# Nanobody variants against a bacterial HIT domain-containing protein

Target, a bacterial HIT domain-containing protein: MYHYRKTRKSYRALNASDTTKPVCTLCDEDNKPRIIRETTTMILLPNRVSYDIFEGMRVVEHLMIVPKRHVEHIEDFTNQEKMDFMSLAGEFEMKGFNVYARGAKSATRSVAHQHTHLIKTDNKKAKSVVYIAKPHILIRT

Starting nanobody (VHH), the first reference: QVQLQESGGGLVQPGGSLRLSCAASGTPISKTYNGWYRQAPGKERELVASITLTGIAFYAESVEGRFTISRDNVKNTLYLQMNSLKPEDTAMYYCRDYNSGSWGQGTQVTVSS

Folding the sequences together gives this model.
Amino acid sequence: MYHYRKTRKSYRALNASDTTKPVCTLCDEDNKPRIIRETTTMILLPNRVSYDIFEGMRVVEHLMIVPKRHVEHIEDFTNQEKMDFMSLAGEFEMKGFNVYARGAKSATRSVAHQHTHLIKTDNKKAKSVVYIAKPHILIRT
Amino acid sequence: QVQLQESGGGLVQPGGSLRLSCAASGTPISKTYNGWYRQAPGKERELVASITLTGIAFYAESVEGRFTISRDNVKNTLYLQMNSLKPEDTAMYYCRDYNSGSWGQGTQVTVSS
Repeated sequence: MYHYRKTRKSYRALNASDTTKPVCTLCDEDNKPRIIRETTTMILLPNRVSYDIFEGMRVVEHLMIVPKRHVEHIEDFTNQEKMDFMSLAGEFEMKGFNVYARGAKSATRSVAHQHTHLIKTDNKKAKSVVYIAKPHILIRT
Repeated sequence: QVQLQESGGGLVQPGGSLRLSCAASGTPISKTYNGWYRQAPGKERELVASITLTGIAFYAESVEGRFTISRDNVKNTLYLQMNSLKPEDTAMYYCRDYNSGSWGQGTQVTVSS
């Protein structure tokens, strides 16, 4: 569970409205204005809807490493893509980001274009997090 | 409505320094990604520097080590400190708010040699 209930509503609305968009949202030219860093083969983007919680801690920054080429799996990266990816991943690891990518068959992977999450938390473990399926959200400390 | 206003450009000699300012209104700059771009005559606009929500900065190779992006959340203002200026830094400089896609009107930097 990575989104607050309010964020999940916005996330569902955004995804539902994309049925008329190109098949791959990460190839979309609408992303060009959002690029904050670029290498030969990779771009660095903020996530459109950031996680709120990761590993029981608040997320303070959420970026993605995304290959420019439409490639779906890390194992299919070219040698230059592997070099660029590892250089970026290593740089952000040293800045305190968790490096996270969903597996190829993960039930929660909604975008086939490979992307790797860079997630920085406040490093303050919540005392408890309670998930309520419906109709309530209850958070106890 | 997001509005951005650049200032601080001018004419300087090679090796000089300038500090550009971008005053923002309509959104807190601490809640958005920001960048400085430049465009020389006859060239495409290029990203010069960007800054993330937690203050991580990135620079174009041509300016790394000479330019510093920063922001003041109280004044809602983005800065670009430009040191060791070179003639090839001559361009119109723009700030950009990533969330709105807004641009400022630009401020001219001219480095004469």

Everything here is computed, not measured: the structures are modelled, and the outcomes are predictions of binding based on how a model rates the interface. Residues are numbered sequentially along each chain.

The site on the target combines greasy and charged surface. Strands supply Ile36, Arg37, Leu44, Pro46, Val60, Glu61 and Leu63; helices supply Pro33, Arg34, Phe92 and Lys95; Phe97 sits in a loop.

In the starting nanobody, CDR1 contributes Tyr33, which packs against the target's Ile36, Pro46, Glu61 and Leu63 and hydrogen-bonds to Glu61. CDR2 does much of the rest. The side chain of Ser50 bonds to the backbone of the target's Ile36, Thr52 and Thr54 both bond to Glu61, and the backbones of Leu53 and Thr54 reach Glu61 too. Ile56 lies on Lys95 and Phe97, and Phe58 covers Arg37, Leu44 and Phe92. From CDR3, Arg96 meets the target's Pro33 and Tyr98 meets Arg34.

Each variant is compared with the reference, meaning the best design so far.

## 1. Thr52Gln

This variant changes one CDR2 residue, and it is much less likely to bind, by the model. The reference stays. Thr52 packs on the target's Glu61 and hydrogen-bonds to it; with Gln52 the model no longer settles on a reliable placement. Gln can still hydrogen-bond, so its greater length may be the problem in a tight spot.

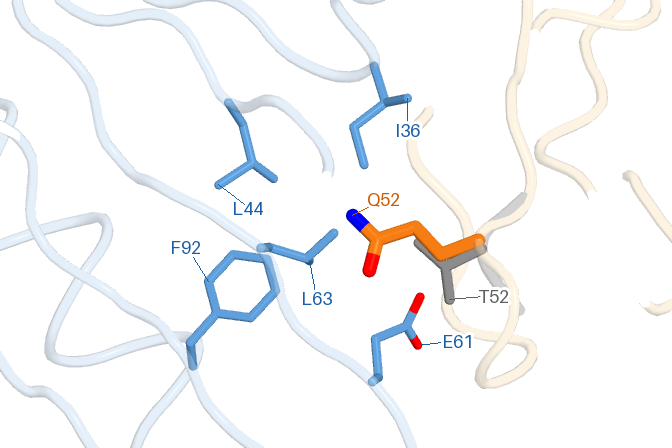
Close-up of Thr52Gln laid onto the earlier design's pose, with the old side chain gray, the new one orange, and the target's Ile36, Leu44, Glu61, Leu63 and Phe92 blue. Here and below, any dashes link polar atoms that lie close in one sampled model; only those that persist from model to model count as bonds in the text.

## 2. Tyr33Met/Thr52Arg/Thr54Lys/Ile56Tyr

With one mutation in CDR1 and three in CDR2, this variant is predicted to bind far worse, and the reference is kept. Tyr33, Thr52 and Thr54 all contact the target's Glu61, while Ile56 packs on Lys95 and Phe97. No trustworthy pose remains to show what replaces those contacts. Arg and Lys should attract Glu61 by charge, so charge alone does not explain the result; the mutations cannot be judged separately.

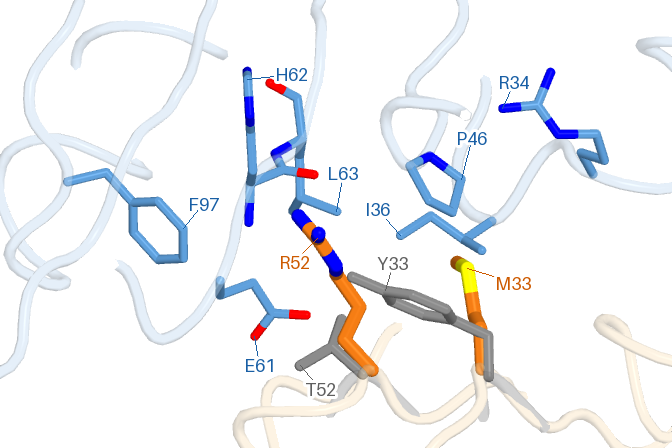
Close-up of Tyr33Met and Thr52Arg laid onto the earlier design's pose, with the target's Arg34, Ile36, Pro46, Glu61, His62, Leu63 and Phe97.

## 3. Tyr98Leu

This single CDR3 mutation gives a variant that is more likely to bind, by the model, and it becomes the reference. Tyr98 packs on the target's Arg34. Leu98 makes only light contact with Pro33, Arg34, Ile35 and Ile36, but the nanobody's framework residue Leu47 now packs on Ile36. The smaller, aliphatic side chain may suit this largely greasy stretch better.

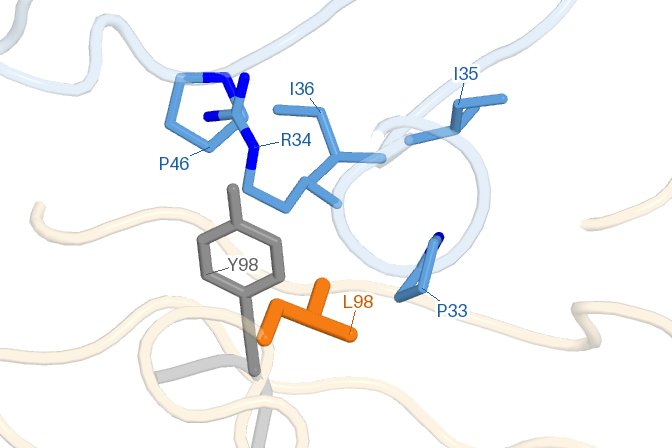
Close-up of Tyr98Leu with the target's Pro33, Arg34, Ile35, Ile36 and Pro46.

## 4. Thr52Pro

Proline at CDR2 position 52 is predicted to bind far worse, so the Leu98 design remains the reference. Thr52 was packing on the target's Glu61 and hydrogen-bonding to it, and the model finds no dependable pose for Pro52. Proline's rigid ring may not allow the loop the shape it needs.

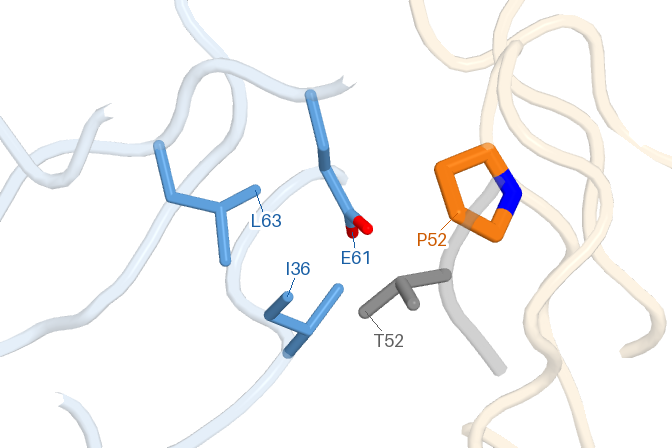
Close-up of Thr52Pro with the target's Ile36, Glu61 and Leu63.

## 5. Thr52Ser/Phe58Lys

Both mutations fall in CDR2, and together they make binding much less likely, by the model. The reference does not change. Thr52 contacts the target's Glu61, and Phe58 lies across Ile36, Arg37, Leu44 and Phe92. Neither new residue has a reliable placement. Ser keeps a hydroxyl, whereas Lys58 brings positive charge close to the target's Arg37, a plausible source of repulsion, though the pair was not tested apart.

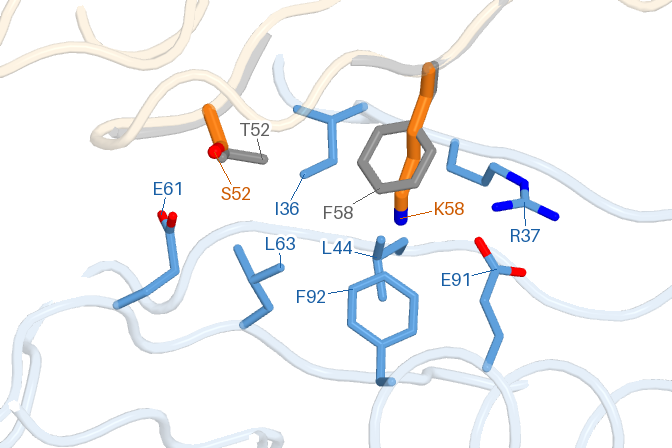
Close-up of Phe58Lys and Thr52Ser laid onto the earlier design's pose, with the target's Ile36, Arg37, Leu44, Glu61, Leu63, Glu91 and Phe92.

## 6. Tyr33Pro/Thr52Val/Ile56Gln/Phe58Val

This four-mutation variant is predicted to bind far worse and is set aside. It alters the residues that meet the target's Glu61 (Tyr33 and Thr52), Lys95 and Phe97 (Ile56), and Leu44 and Phe92 (Phe58). The modelled pose is too uncertain to read new contacts from. Two aromatic side chains disappear at once, which probably costs packing area, but no single mutation can be blamed.

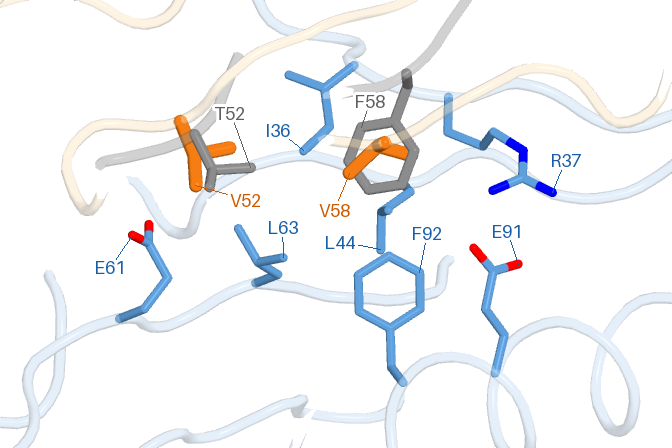
Close-up of Phe58Val and Thr52Val with the target's Ile36, Arg37, Leu44, Glu61, Leu63, Glu91 and Phe92.

## 7. Thr52Phe/Phe58Met

Here CDR2 gains an aromatic at 52 and loses one at 58; the model rates the variant much less likely to bind, and the reference holds. Contacts with the target's Glu61 from Thr52, and with Ile36, Arg37, Leu44 and Phe92 from Phe58, give way to an unreliable pose. Phe52 may simply be too bulky beside Glu61, although Met58 could also contribute.

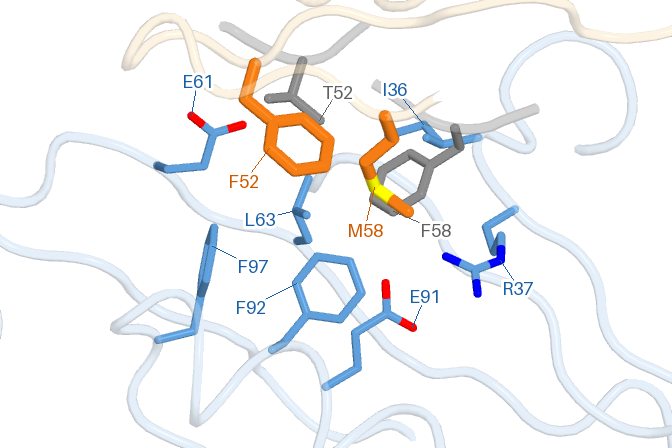
Close-up of Phe58Met and Thr52Phe with the target's Ile36, Arg37, Glu61, Leu63, Glu91, Phe92 and Phe97.

## 8. Tyr33Thr

Shortening this CDR1 side chain yields a variant that is less likely to bind, by the model, so Tyr33 stays in the reference. Tyr33 packs on the target's Ile36, Pro46, Glu61 and Leu63 and bonds to Glu61; Thr33 only grazes Ile36 and Pro46. Leu98 picks up packing on Arg34 and Ile36, evidently without making up the difference. Thr is probably too small to fill the space.

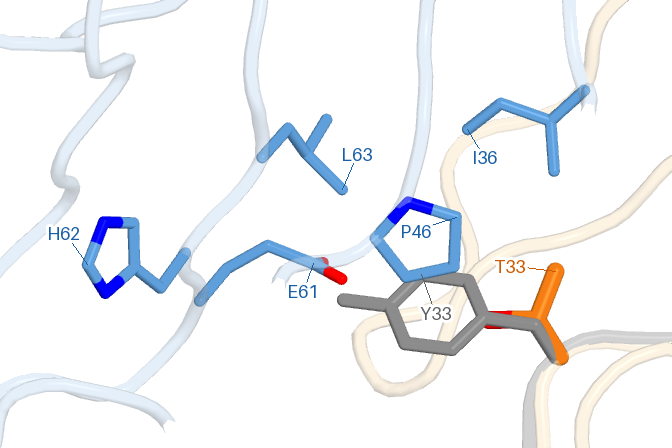
Close-up of Tyr33Thr with the target's Ile36, Pro46, Glu61, His62 and Leu63.

## 9. Tyr33His/Thr52Val/Ile56Tyr/Phe58Met

The four mutations together are predicted to bind worse, and the reference is retained. His33 keeps the hydrogen bond to the target's Glu61 and the packing on Pro46 and Leu63, but loses Ile36. Val52 still packs on Glu61 without the hydrogen bond. Tyr56 gains a hydrogen bond to Glu91, and Met58 keeps all of Phe58's contacts, while Thr54 no longer packs on Glu61. The lost polar and packing contacts around Glu61 may outweigh the gain at Glu91.

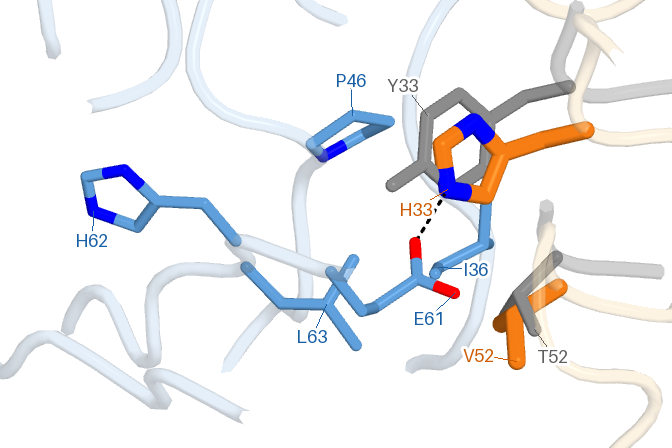
Close-up of Tyr33His and Thr52Val with the target's Ile36, Pro46, Glu61, His62 and Leu63.

## 10. Tyr33Trp/Ser50Trp/Thr52Tyr/Thr54Val

This variant, which places three large aromatics in CDR1 and CDR2, is much less likely to bind, by the model. The reference carries on. Ser50 is a small residue whose side chain bonds to the backbone of the target's Ile36; Tyr33, Thr52 and Thr54 gather around Glu61. The model cannot place the replacements with confidence. Crowding is a likely reason, shared among the bulky mutations.

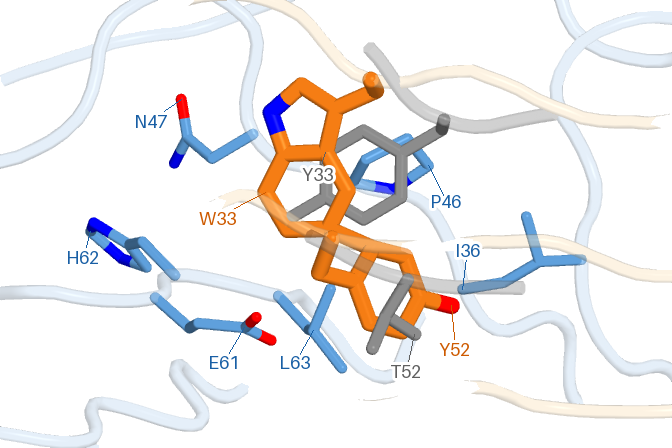
Close-up of Tyr33Trp and Thr52Tyr with the target's Ile36, Pro46, Asn47, Glu61, His62 and Leu63.

## 11. Phe58Asn/Asn99Asp

One mutation in CDR2 and one in CDR3 give a variant that is predicted to bind better, and it becomes the reference. Asn58 gives up Phe58's packing on the target's Ile36, Leu44 and Phe92, but still packs on Arg37 and now hydrogen-bonds to it. Residue 99 has no steady contact before or after. Elsewhere, the side chain of Arg96 gains a hydrogen bond to the backbone of Pro33. Polar Asn may suit charged Arg37, though the two mutations are not separated.

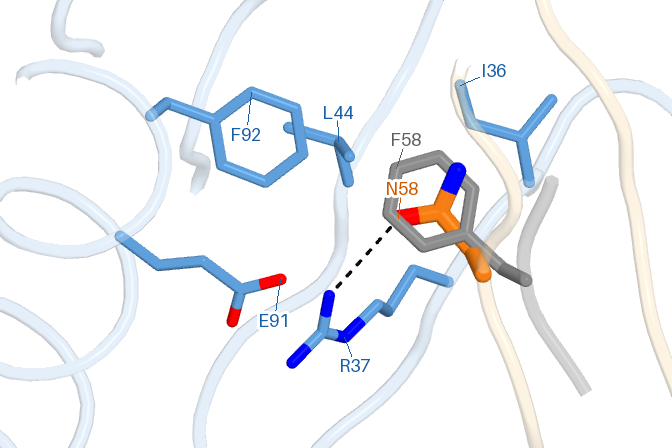
Close-up of Phe58Asn with the target's Ile36, Arg37, Leu44, Glu91 and Phe92.

## 12. Tyr33Phe/Ile56Val/Asn58Glu/Arg96Tyr

Spread over all three CDRs, these mutations are predicted to bind far worse in combination, leaving the Asn58/Asp99 design as the reference. At stake are Tyr33's hydrogen bond to the target's Glu61, Ile56's packing on Phe92, Lys95 and Phe97, Asn58's bond to Arg37, and Arg96's bond to the Pro33 backbone. No reliable pose survives. Phe33 lacks the hydroxyl needed to hydrogen-bond with Glu61, which may be part of the cause.

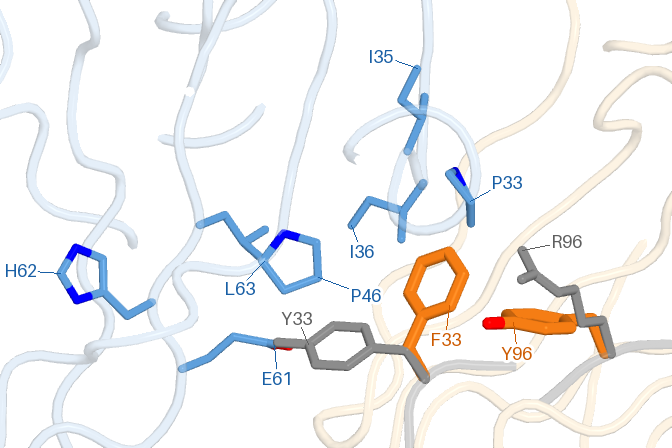
Close-up of Tyr33Phe and Arg96Tyr laid onto the earlier design's pose, with the target's Pro33, Ile35, Ile36, Pro46, Glu61, His62 and Leu63.

## 13. Ala57Glu/Leu98Glu

Two acidic residues enter, one in CDR2 and one in CDR3, and the variant is less likely to bind, by the model; the reference stands. Ala57 had only grazed the target's Lys95, and Glu57 makes no steady contact. Glu98 forms salt bridges with Arg34 and Arg48 and packs on Arg34 and Pro46. The nanobody's Tyr37 and Trp103 also gain contacts with Pro33. These gains do not explain the poorer prediction.

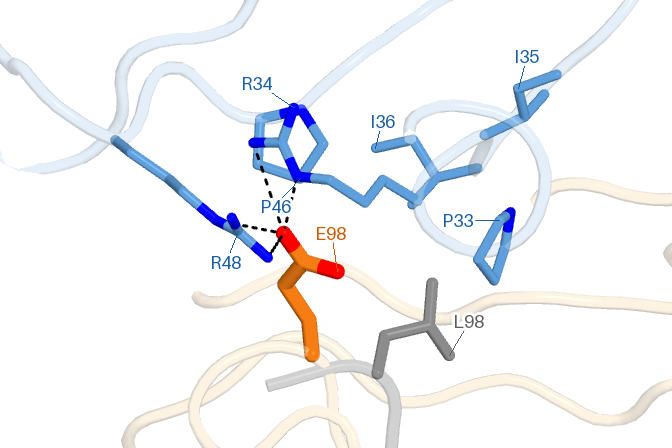
Close-up of Leu98Glu with the target's Pro33, Arg34, Ile35, Ile36, Pro46 and Arg48.

## 14. Tyr33Asp/Ser50Met/Thr54Ala/Asn58Phe

This combination is predicted to bind far worse, and the reference is unchanged. Three of the mutations replace side chains that hydrogen-bond to the target: Tyr33 and Thr54 to Glu61, and Ser50 to the Ile36 backbone. The fourth restores Phe58 in place of Asn58, which bonds to Arg37. The pose becomes unreliable. Asp33 would put negative charge near Glu61, so repulsion is a reasonable suspect, but not an isolated one.

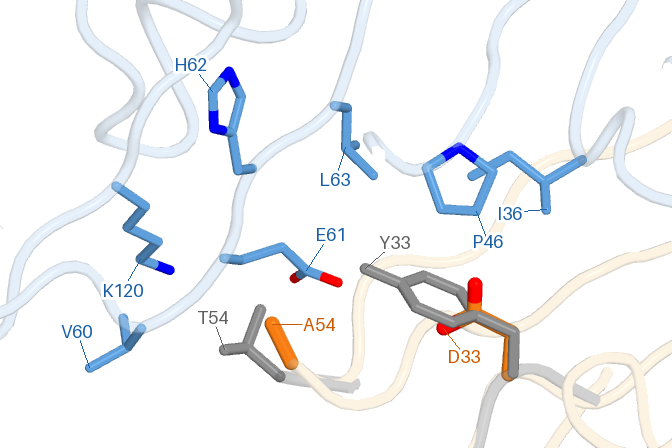
Close-up of Tyr33Asp and Thr54Ala laid onto the earlier design's pose, with the target's Ile36, Pro46, Val60, Glu61, His62, Leu63 and Lys120.

## 15. Leu53Trp

A large aromatic at this CDR2 position makes the variant less likely to bind, by the model, and Leu53 is kept. Leu53 offers its backbone to the target's Glu61 as a hydrogen bond. Trp53 packs on Val60 instead, and that bond is gone. The bulk of Trp may push the loop away from its earlier position.

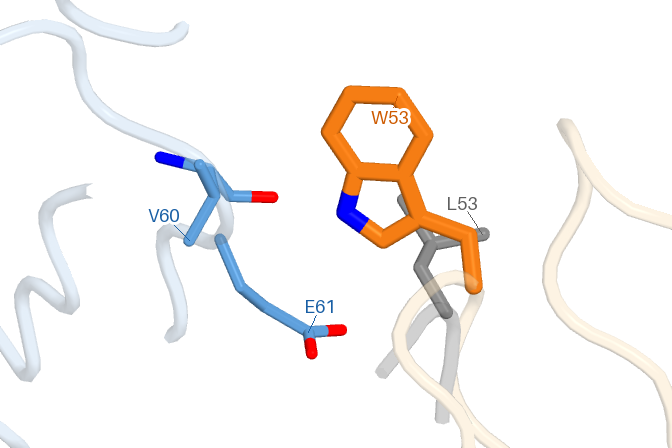
Close-up of Leu53Trp with the target's Val60 and Glu61.

## 16. Thr52Ile/Thr54Val/Ile56Tyr/Ala57Gly

Four neighboring CDR2 mutations produce a variant that is predicted to bind better, and it becomes the reference. Ile52 loses the hydrogen bond to the target's Glu61 but packs on both Glu61 and Leu63. Val54 packs on Val60 and Lys120 and keeps its backbone bond to Glu61. Tyr56 retains only Lys95, Gly57 touches nothing steadily, and Tyr33 loses Ile36, while Leu53 gains packing on Glu61. Greasier side chains at 52 and 54 may suit Leu63 and Val60, though the credit belongs to the group.

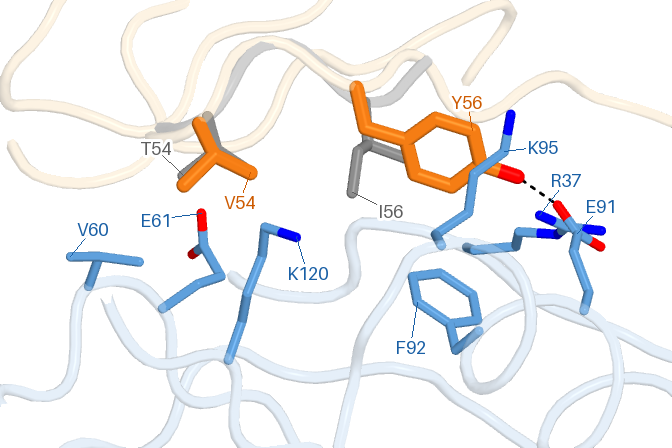
Close-up of Thr54Val and Ile56Tyr with the target's Arg37, Val60, Glu61, Glu91, Phe92, Lys95 and Lys120.

## The best design and what this target wants

The best design is the variant from section 16, predicted to bind far better than the starting nanobody.

Final nanobody: QVQLQESGGGLVQPGGSLRLSCAASGTPISKTYNGWYRQAPGKERELVASIILVGYGNYAESVEGRFTISRDNVKNTLYLQMNSLKPEDTAMYYCRDLDSGSWGQGTQVTVSS

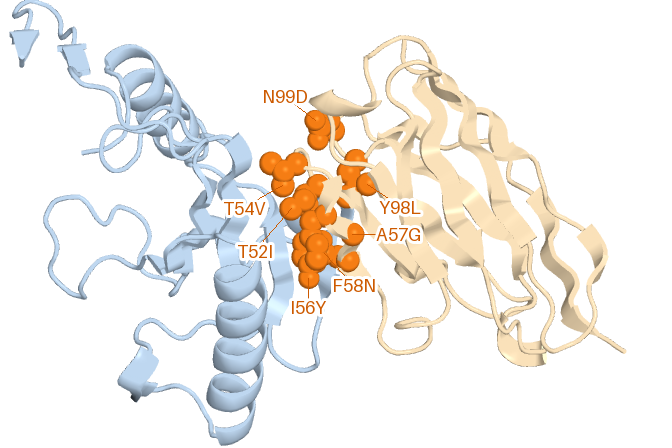
The whole final complex, with the target pale blue, the binder pale orange, and the side chains that differ from the start as orange spheres.

The predictions favor a nanobody that closes around the target's Glu61 with CDR1 and CDR2. Position 33 wants Tyr, large enough to pack on Pro46 and Leu63 and able to hydrogen-bond to Glu61; Thr alone is predicted to be worse, and no other replacement appears in an improved design. Position 53 favors Leu over Trp, with its backbone bonded to Glu61. Small, polar Ser50 is worth keeping for its bond to the Ile36 backbone, although its replacements were only tried in groups.

Position 52 is sensitive: Gln and Pro each fail alone in the model, while Ile works alongside Val54, Tyr56 and Gly57. Val54 also appears in a failed combination, and Tyr56 in two poorer ones, so neither is a safe choice by itself.

At position 58, Asn is favored for its contact with the target's Arg37, with the doubt that it arrived with Asp99. In CDR3, Leu98 is preferred to Tyr, and Arg96 is worth keeping for its bond to the Pro33 backbone. What to avoid, on these predictions, is a short side chain at 33, Gln or Pro at 52, and Trp at 53. Added salt bridges are no guarantee either, as the Glu98 variant shows.